# Shaping a minibinder against a FAS1-like dehydratase domain

The target is a FAS1-like dehydratase domain-containing protein from Propionibacteriales.

Target sequence: MPITAEHVGRRYPDTPEYVVSRAKIAEFAAALGDDNPAYAGDHPIAPPTFAAVIAAQAWGALFSDAELGLALNRIIHGEQNFTFHRPLTDGDAVISRLTIEKVRNRGQMDWITVLVDLTVDGQTVCESRSTLMHTREASHD

Starting binder: RHRISLEPDAKGTLKIRFRFDYEFHDDYVDVTTRIRVRRPDGRRERYRVRIRIPRSEFRPPDLSRIILEAARNQ

In silico complex, binder last:
């Protein structure tokens, strides 16, 4: 079954809690080659792209939904948007939720926008919007 | 600046947009990433980064790798 506009608004269960740690912040900042002192010390903030690490927990539900017909190997990431209301910080206990926000079908291509809402204590810290281009499987025969 | 970093004491909203364009070749994929940043103080920044990923290592969607490589190659 291919994903269609009828799936817009589908909301997946909250993820398990992800606790942001200074060790992981330091690991991620080193991978970026970014020695900004804000990423170290007693109460470091995370580089903003660290949100992708957390949001990835929520994407599993999308690809596990058999009703959508999505295959990971047929997805290309077209656009990524982050909106931060404050930085993620050491100690944040993040709960994430994925919602299908937009679907457009054109030929054998599906254009899908998903929102992952990253919350701490019920308050949104970051919205992660991903626009994915999915190619439907060609029939074998 | 040449890096995508938040200021430690940010007031207001930070917005970051990545747009990925792909050129597929037999042995590699060229990914051009256009990045737009709107900082809490209203400053706007634009970056463009091109990376080459061997075809055998390209795993869509590989968001973490594409973002990390784009940020590192600024």
């Amino acid at each position: 079954m291919p994903i269609t506009a009828e799936h817009v608004g589908r909301r997946y269960p909250d993820t398990p809690e992800y606790v942001v740690s200074r060790a992981k912040i330091a690991e991620f900042a080193a991978a970026l080659g970014d020695d900004n002192p804000a990423y170290a010390g007693d109460h470091p903030i995370a580089p903003p792209t660290f949100a992708a690490v957390i949001a990835a927990q929520a994407w599993g539900a999308l690809f596990s939904d058999a009703e959508l017909g999505l295959a990971l190997n047929r997805i290309i990431h077209g656009e990524q948007n982050f909106t931060f209301h404050r930085p993620l910080t050491d100690g944040d206990a993040v709960i994430s939720r994925l919602t299908i926000e937009k679907v457009r079908n054109r030929g054998q291509m599906d254009w899908i926008t998903v929102l992952v809402d990253l919350t701490v204590d019920g308050q949104t810290v970051c919205e992660s919007r991903s626009t994915l281009m999915h190619t439907r499987e060609a029939s074998h025969d | 600046r040449h890096r995508i970093s938040l200021e430690p004491d940010a007031k207001g909203t930070l917005k970051i947009r990545f747009r990925f364009d792909y050129e597929f070749h037999d042995d590699y994929v060229d990914v051009t990433t256009r990045i737009r940043v709107r900082r809490p103080d209203g400053r706007r920044e634009r970056y463009r980064v091109r990376i080459r990923i061997p075809r055998s290592e390209f795993r869509p969607p590989d968001l973490s790798r594409i973002i990390l490589e784009a940020a590192r190659n600024q």

Every structure and every shift in binding described here comes from computation, not from experiment.

## The binder's helix and N-terminal loop

Round 1 makes the swap L68V in the binder's helix, and predicted affinity holds level. L68 rests against the target's F28 and L32, whereas the shorter valine meets A31 instead. Elsewhere, the binder's R3 gains a hydrogen bond to the backbone of target G33. One hydrophobic contact appears to stand in for another, and the starting design remains the current lead.

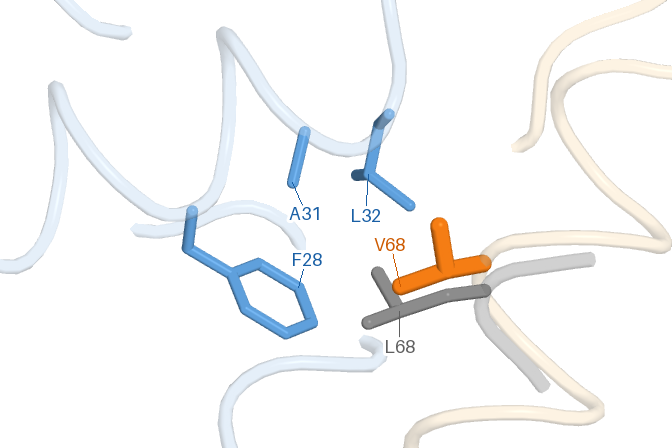
L68V beside target F28, A31 and L32, with the old side chain in gray, the new one in orange and the target's residues in blue. Throughout, dashed lines are the polar contacts of just the one model drawn; a bond that most other predictions lack is treated as absent in the text.

Round 2 combines R3Y and L6I in the N-terminal loop, and the variant scores about even with the current lead. Y3 gives up the arginine's salt bridge to target D34 and lies against G33. I6 keeps the leucine's contacts with target P48 and P87 and adds I45. The loss and the gain may cancel, or both may be minor. Neither swap is kept.

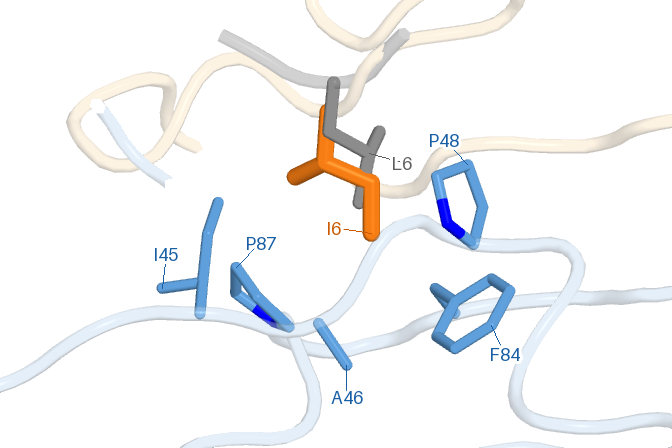
L6I with target I45, A46, P48, F84 and P87.

In round 3, R72K leaves the modelled interface essentially unchanged. This helix arginine only grazes the target's A31 and L32, and lysine only grazes A31. Exchanging one long, positive side chain for another at so light a contact probably alters little, and R72 stays.

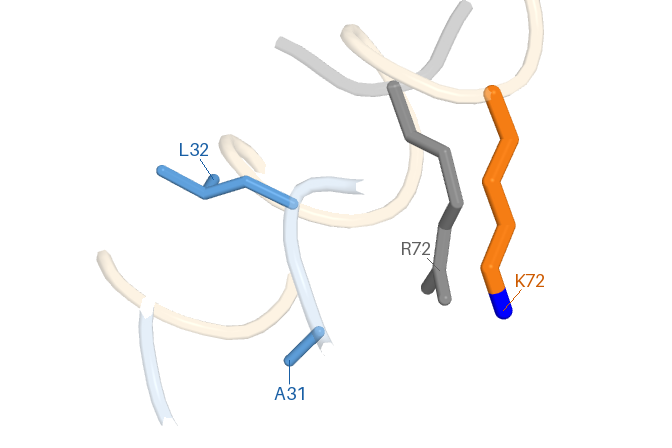
R72K near target A31 and L32.

## The strand pairing and the loop before it

Round 4 brings R19K and F20L to the binder's first strand, with no appreciable effect on predicted binding. K19 loses the salt bridge that R19 makes with target E79. L20 loses the phenylalanine's contacts with target H77 and E79 but retains the backbone hydrogen bond to G78. That bond helps pair the binder's strand with the target's, and it may matter more here than either side chain. The current lead stands.

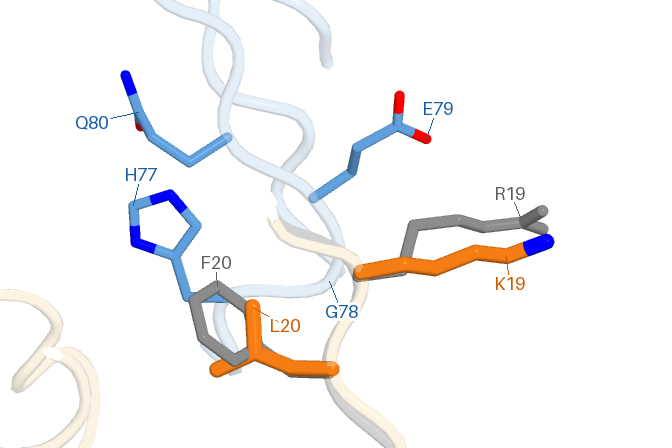
F20L and R19K along target H77, G78, E79 and Q80.

Round 5 pairs L6W with F18R, and the result is a tie in silico. Where L6 touches the target's P48 and P87, tryptophan also reaches I45, P47, F84 and R86 and hydrogen-bonds to the backbone of A46. Its own backbone bonds to target N36 and Y39. On the strand, R18 keeps the backbone bond to target Q80 but loses the phenylalanine's packing against T49, Q80 and F82. A gain in the loop could be masking a loss on the strand, but this pair cannot separate them, and both are dropped.

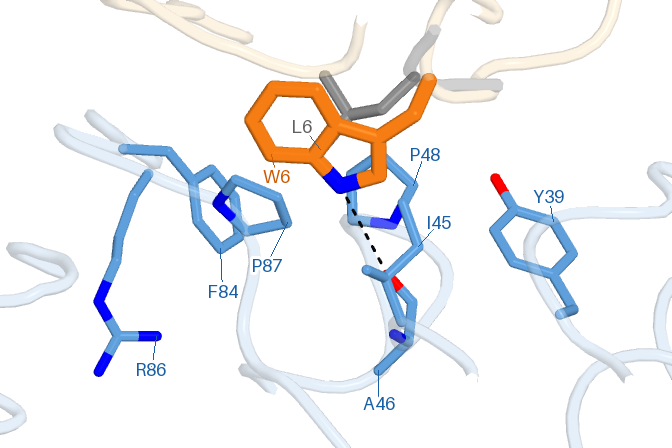
L6W among target Y39, I45, A46, P48, F84, R86 and P87.

With E7R in round 6, predicted affinity neither rises nor falls. The loop glutamate has no lasting contact with the target, while arginine leans on the target's N36. Reversing the charge brings no salt bridge, and the added touch seems to be worth little. E7 remains.

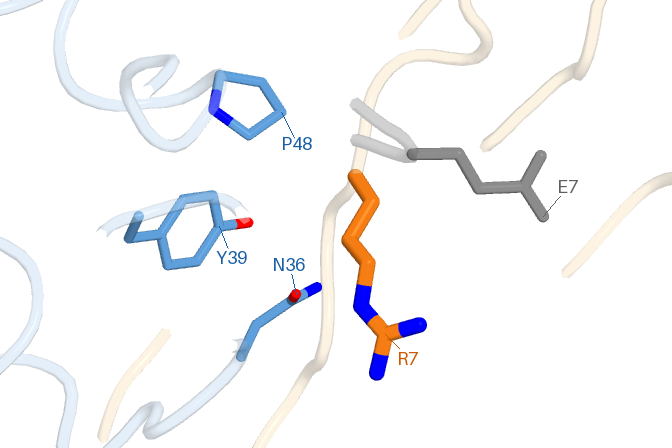
E7R near target N36, Y39 and P48, with the old binder superimposed on the new pose.

Round 7 tries L6Y alone, and the modelled interface improves. Tyrosine keeps the contacts with target P48 and P87 and extends to I45. Its backbone now hydrogen-bonds to target N36 and Y39, and the binder's neighbouring S5 bonds to N36 as well.

Aromatic rings sit well against proline rings, and this one plausibly settles the loop where its backbone can find partners. Isoleucine also reached I45 in round 2, but without those bonds, whereas tryptophan made them in round 5. The L6Y design becomes the current lead.

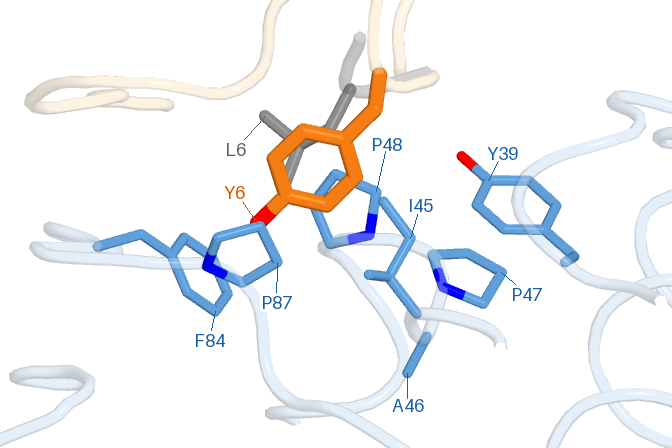
L6Y with target Y39, I45, A46, P47, P48, F84 and P87.

Round 8 introduces K15R on the strand and A71V on the helix, and the variant scores alongside the current lead. R15 lies against target T83 just as lysine does, preserving both reach and charge. V71 turns a faint contact with target L32 into a firmer one, and the binder's H2 gains a hydrogen bond to that residue's backbone. These additions bring no evident benefit, so neither swap is adopted.

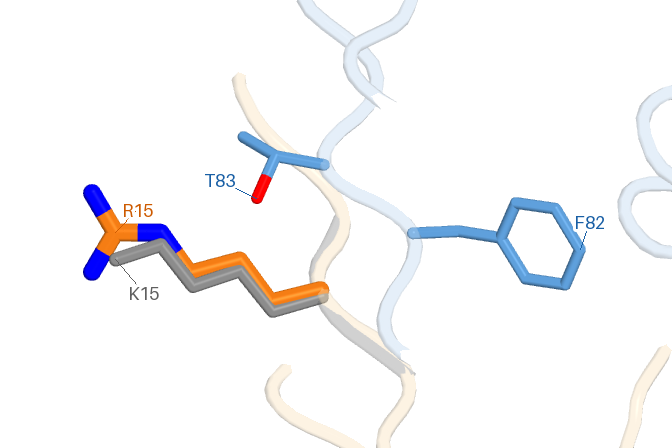
K15R beside target F82 and T83.

G12A and R19A, in round 9, make no real difference to predicted binding. In the loop, A12 only skims the target's F84, H85 and R86, much as glycine skims F84 and H85. A19 removes the salt bridge to target E79. As in round 4, that bridge looks dispensable, perhaps because water competes well for exposed charges. The current lead is unchanged.

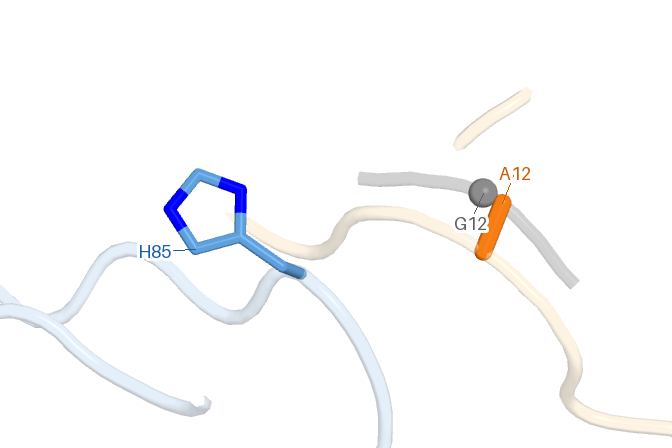
G12A next to target H85.

## The helix face and nearby anchors

Round 10 places S64M in the helix, and predicted affinity stays flat. Serine makes no persistent contact, while methionine reaches the target's F28, A52 and V53. A nonpolar side chain would seem to suit this patch, so the contacts do not explain the tie. One possibility is that holding a flexible methionine still costs as much as its packing returns. The swap is set aside.

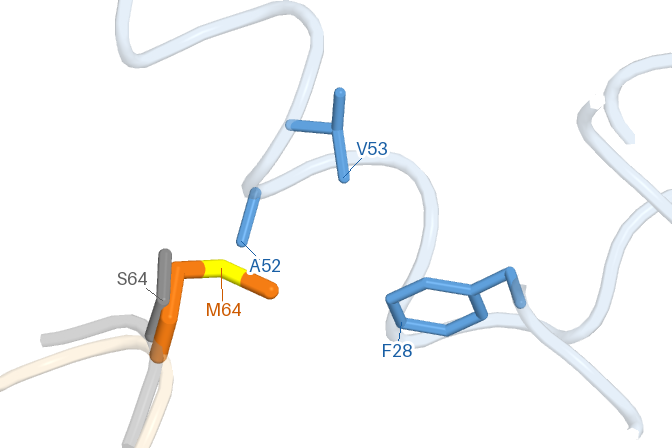
S64M facing target F28, A52 and V53.

In round 11, Y6W with V31I performs on a par with the current lead in silico. Tryptophan preserves the backbone bonds to target N36 and Y39, spreads onto P47, F84 and R86, and bonds to the backbone of A46. Position 31, on the binder's second strand, has no regular target contact with either side chain. Both rings seem able to anchor the loop, which hints that F18R did offset a gain in round 5. Y6 and V31 stay.

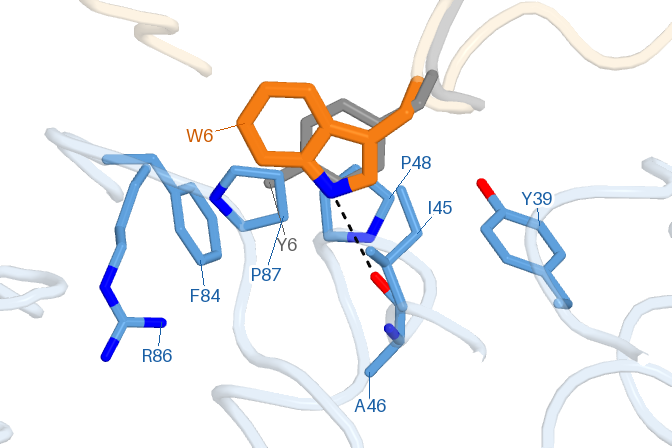
Y6W among target Y39, I45, A46, P48, F84, R86 and P87.

Round 12 joins K15R to F18M, and the modelled interface is about as good as before. R15 again lies against target T83. M18 retains the backbone bond to target Q80 but loses the ring's packing against Q80 and F82. Meanwhile the binder's I4 moves against P48 and T49, and its I16 against F82, possibly making up the difference. The salt bridge from binder R19 to target E79 also lapses. Neither swap carries forward.

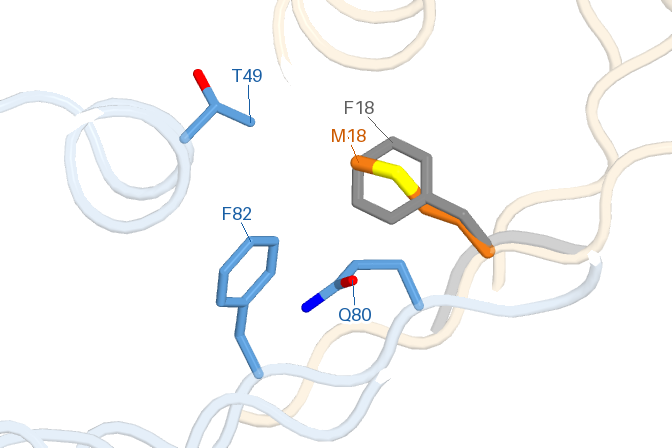
F18M beside target T49, Q80 and F82.

L63P, in round 13, is predicted to leave binding where it is. Proline touches the target's W59 and H77, as leucine does. Proline usually disrupts a helix because it lacks a backbone NH, but position 63 lies at the helix's start, where that hydrogen is less needed. The current lead keeps its leucine.

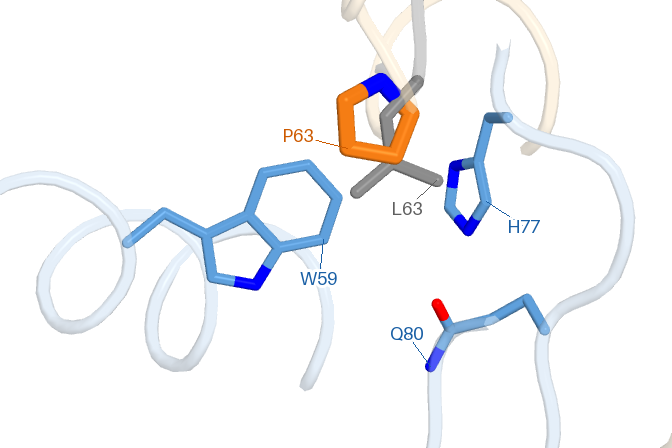
L63P with target W59, H77 and Q80.

Round 14 combines R17G and S64V, and predicted affinity rises. On the strand, R17 rests against target E79 and N81, while glycine merely brushes Q80 and N81. On the helix, V64 meets target A52 and V53, where serine has no stable partner. Other contacts shift too: the binder's H2 and A71 settle against target L32 and its P60 against I76, while its F20 loses side-chain contact with G78 and E79.

A compact valine may fit the nonpolar patch more economically than methionine, or removing the arginine may let the binder reseat. Neither swap is tested alone, so the credit belongs to the pair. Both enter the current lead.

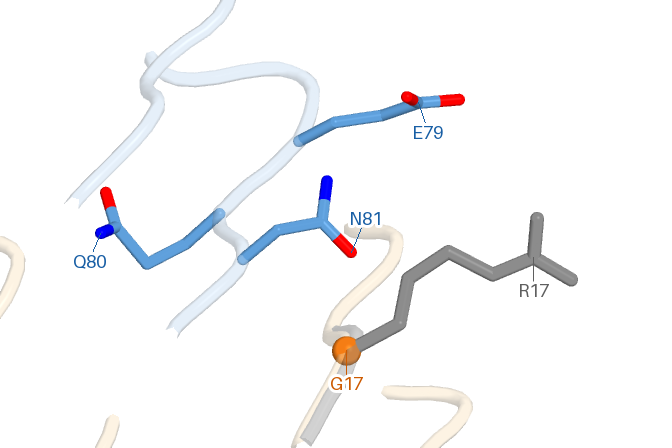
R17G across from target E79, Q80 and N81.

## Side chains along the first strand

Round 15 makes the swap K15L, and the modelled interface deteriorates sharply. K15 lies against target T83, but with leucine the binder no longer has a reliable predicted placement, so no new contacts can be described. That modest contact does not account for so large an effect. Since arginine is tolerated in rounds 8 and 12, a long, positively charged side chain may be what this position needs. K15 is retained.

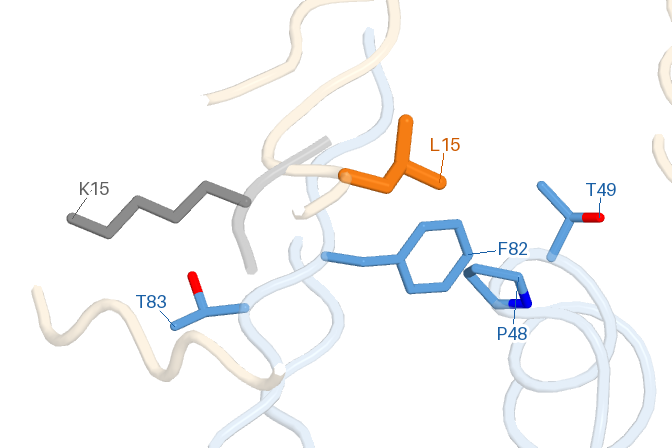
K15L near target P48, T49, F82 and T83, with the variant superimposed on the earlier design's pose.

In round 16, I4F with K15S underperforms in silico. The loop's I4 only grazes target P48, whereas F4 lies against T49. S15 replaces the lysine's packing against target T83 with a hydrogen bond. These contacts look reasonable and do not explain the decline. Losing length and charge at position 15 would fit round 15, though the bulkier F4 could also be responsible. Both swaps are discarded.

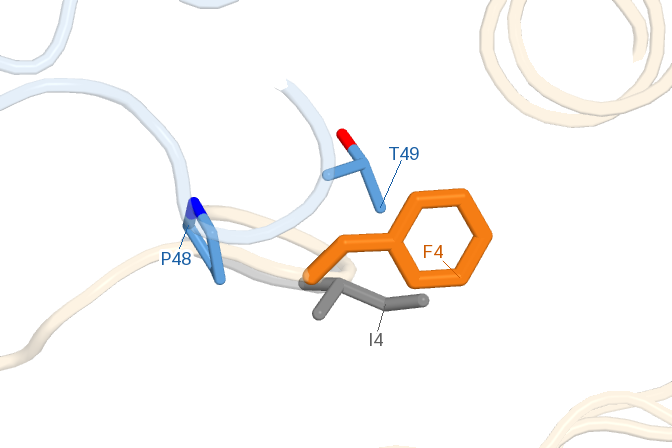
I4F beside target P48 and T49.

Round 17 combines F18E and L63P, which together are predicted to diminish binding severely. In the current lead, F18 contacts target T49, Q80 and F82, and L63 contacts A52, H77 and Q80. The variant yields no dependable pose to compare with these.

Because L63P alone was neutral on an earlier lead, suspicion falls on the glutamate. Arginine and methionine at position 18 were tolerated in other combinations, so the trouble may be a short, negatively charged side chain in a largely nonpolar site, not simply the missing ring. A joint effect remains possible, and neither swap is kept.

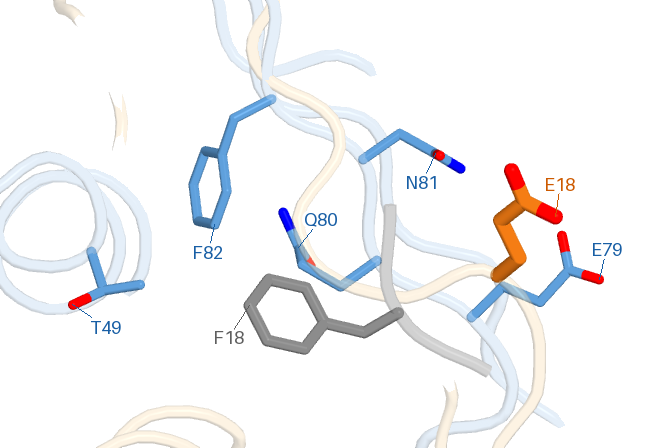
F18E near target T49, E79, Q80, N81 and F82, with the variant superimposed on the earlier design's pose.

Round 18 tries I16V, and the variant scores level with the current lead. Valine keeps the backbone hydrogen bond to target F82 but no longer reaches P48, which the binder's I4 now contacts. Both side chains are beta-branched and well suited to a strand, which probably helps preserve the pairing. I16 stays.

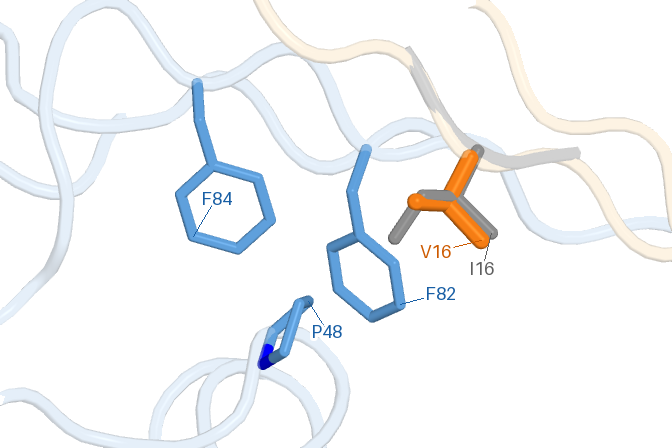
I16V with target P48, F82 and F84.

## The whole interface

The best design overall is the one from round 14, carrying L6Y, R17G and S64V. It scores far above the starting binder in silico, and its interface is predicted with confidence.

Final binder: RHRISYEPDAKGTLKIGFRFDYEFHDDYVDVTTRIRVRRPDGRRERYRVRIRIPRSEFRPPDLVRIILEAARNQ

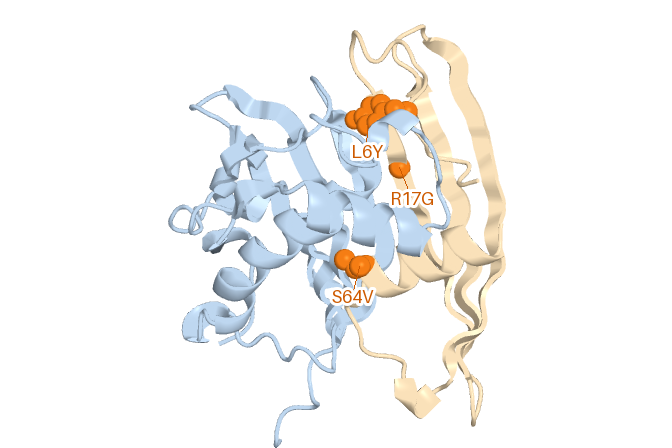
The final complex, with the target in pale blue, the binder in pale orange and the side chains that differ from the start as orange spheres.

The predictions favor a binder that pairs a strand with the target's own. Binder positions 14, 16, 18 and 20 make backbone hydrogen bonds to target F84, F82, Q80 and G78, and they carry hydrophobic side chains, with some latitude in size. Y22 and F24 continue the contact over target I76. Position 15, opposite T83, does best with lysine or arginine, while the salt bridge from position 19 appears optional.

In the loop, the models prefer an aromatic residue at position 6, lying against target I45, P48 and P87 with its backbone bonded to N36 and Y39. Tyrosine suffices, and tryptophan shows no further advantage. On the helix, nonpolar residues at positions 63, 64, 67, 68 and 71 cover the target surface around F28, L32, T49, A52 and V53. Valine at 64 is favored together with glycine at 17, though their separate contributions are unknown.

The predictions argue against leucine at position 15 and, less certainly, against serine there or glutamate at 18, each tried only alongside another swap. They also caution against chasing contact for its own sake, since several side chains that touch more of this target leave predicted affinity unchanged.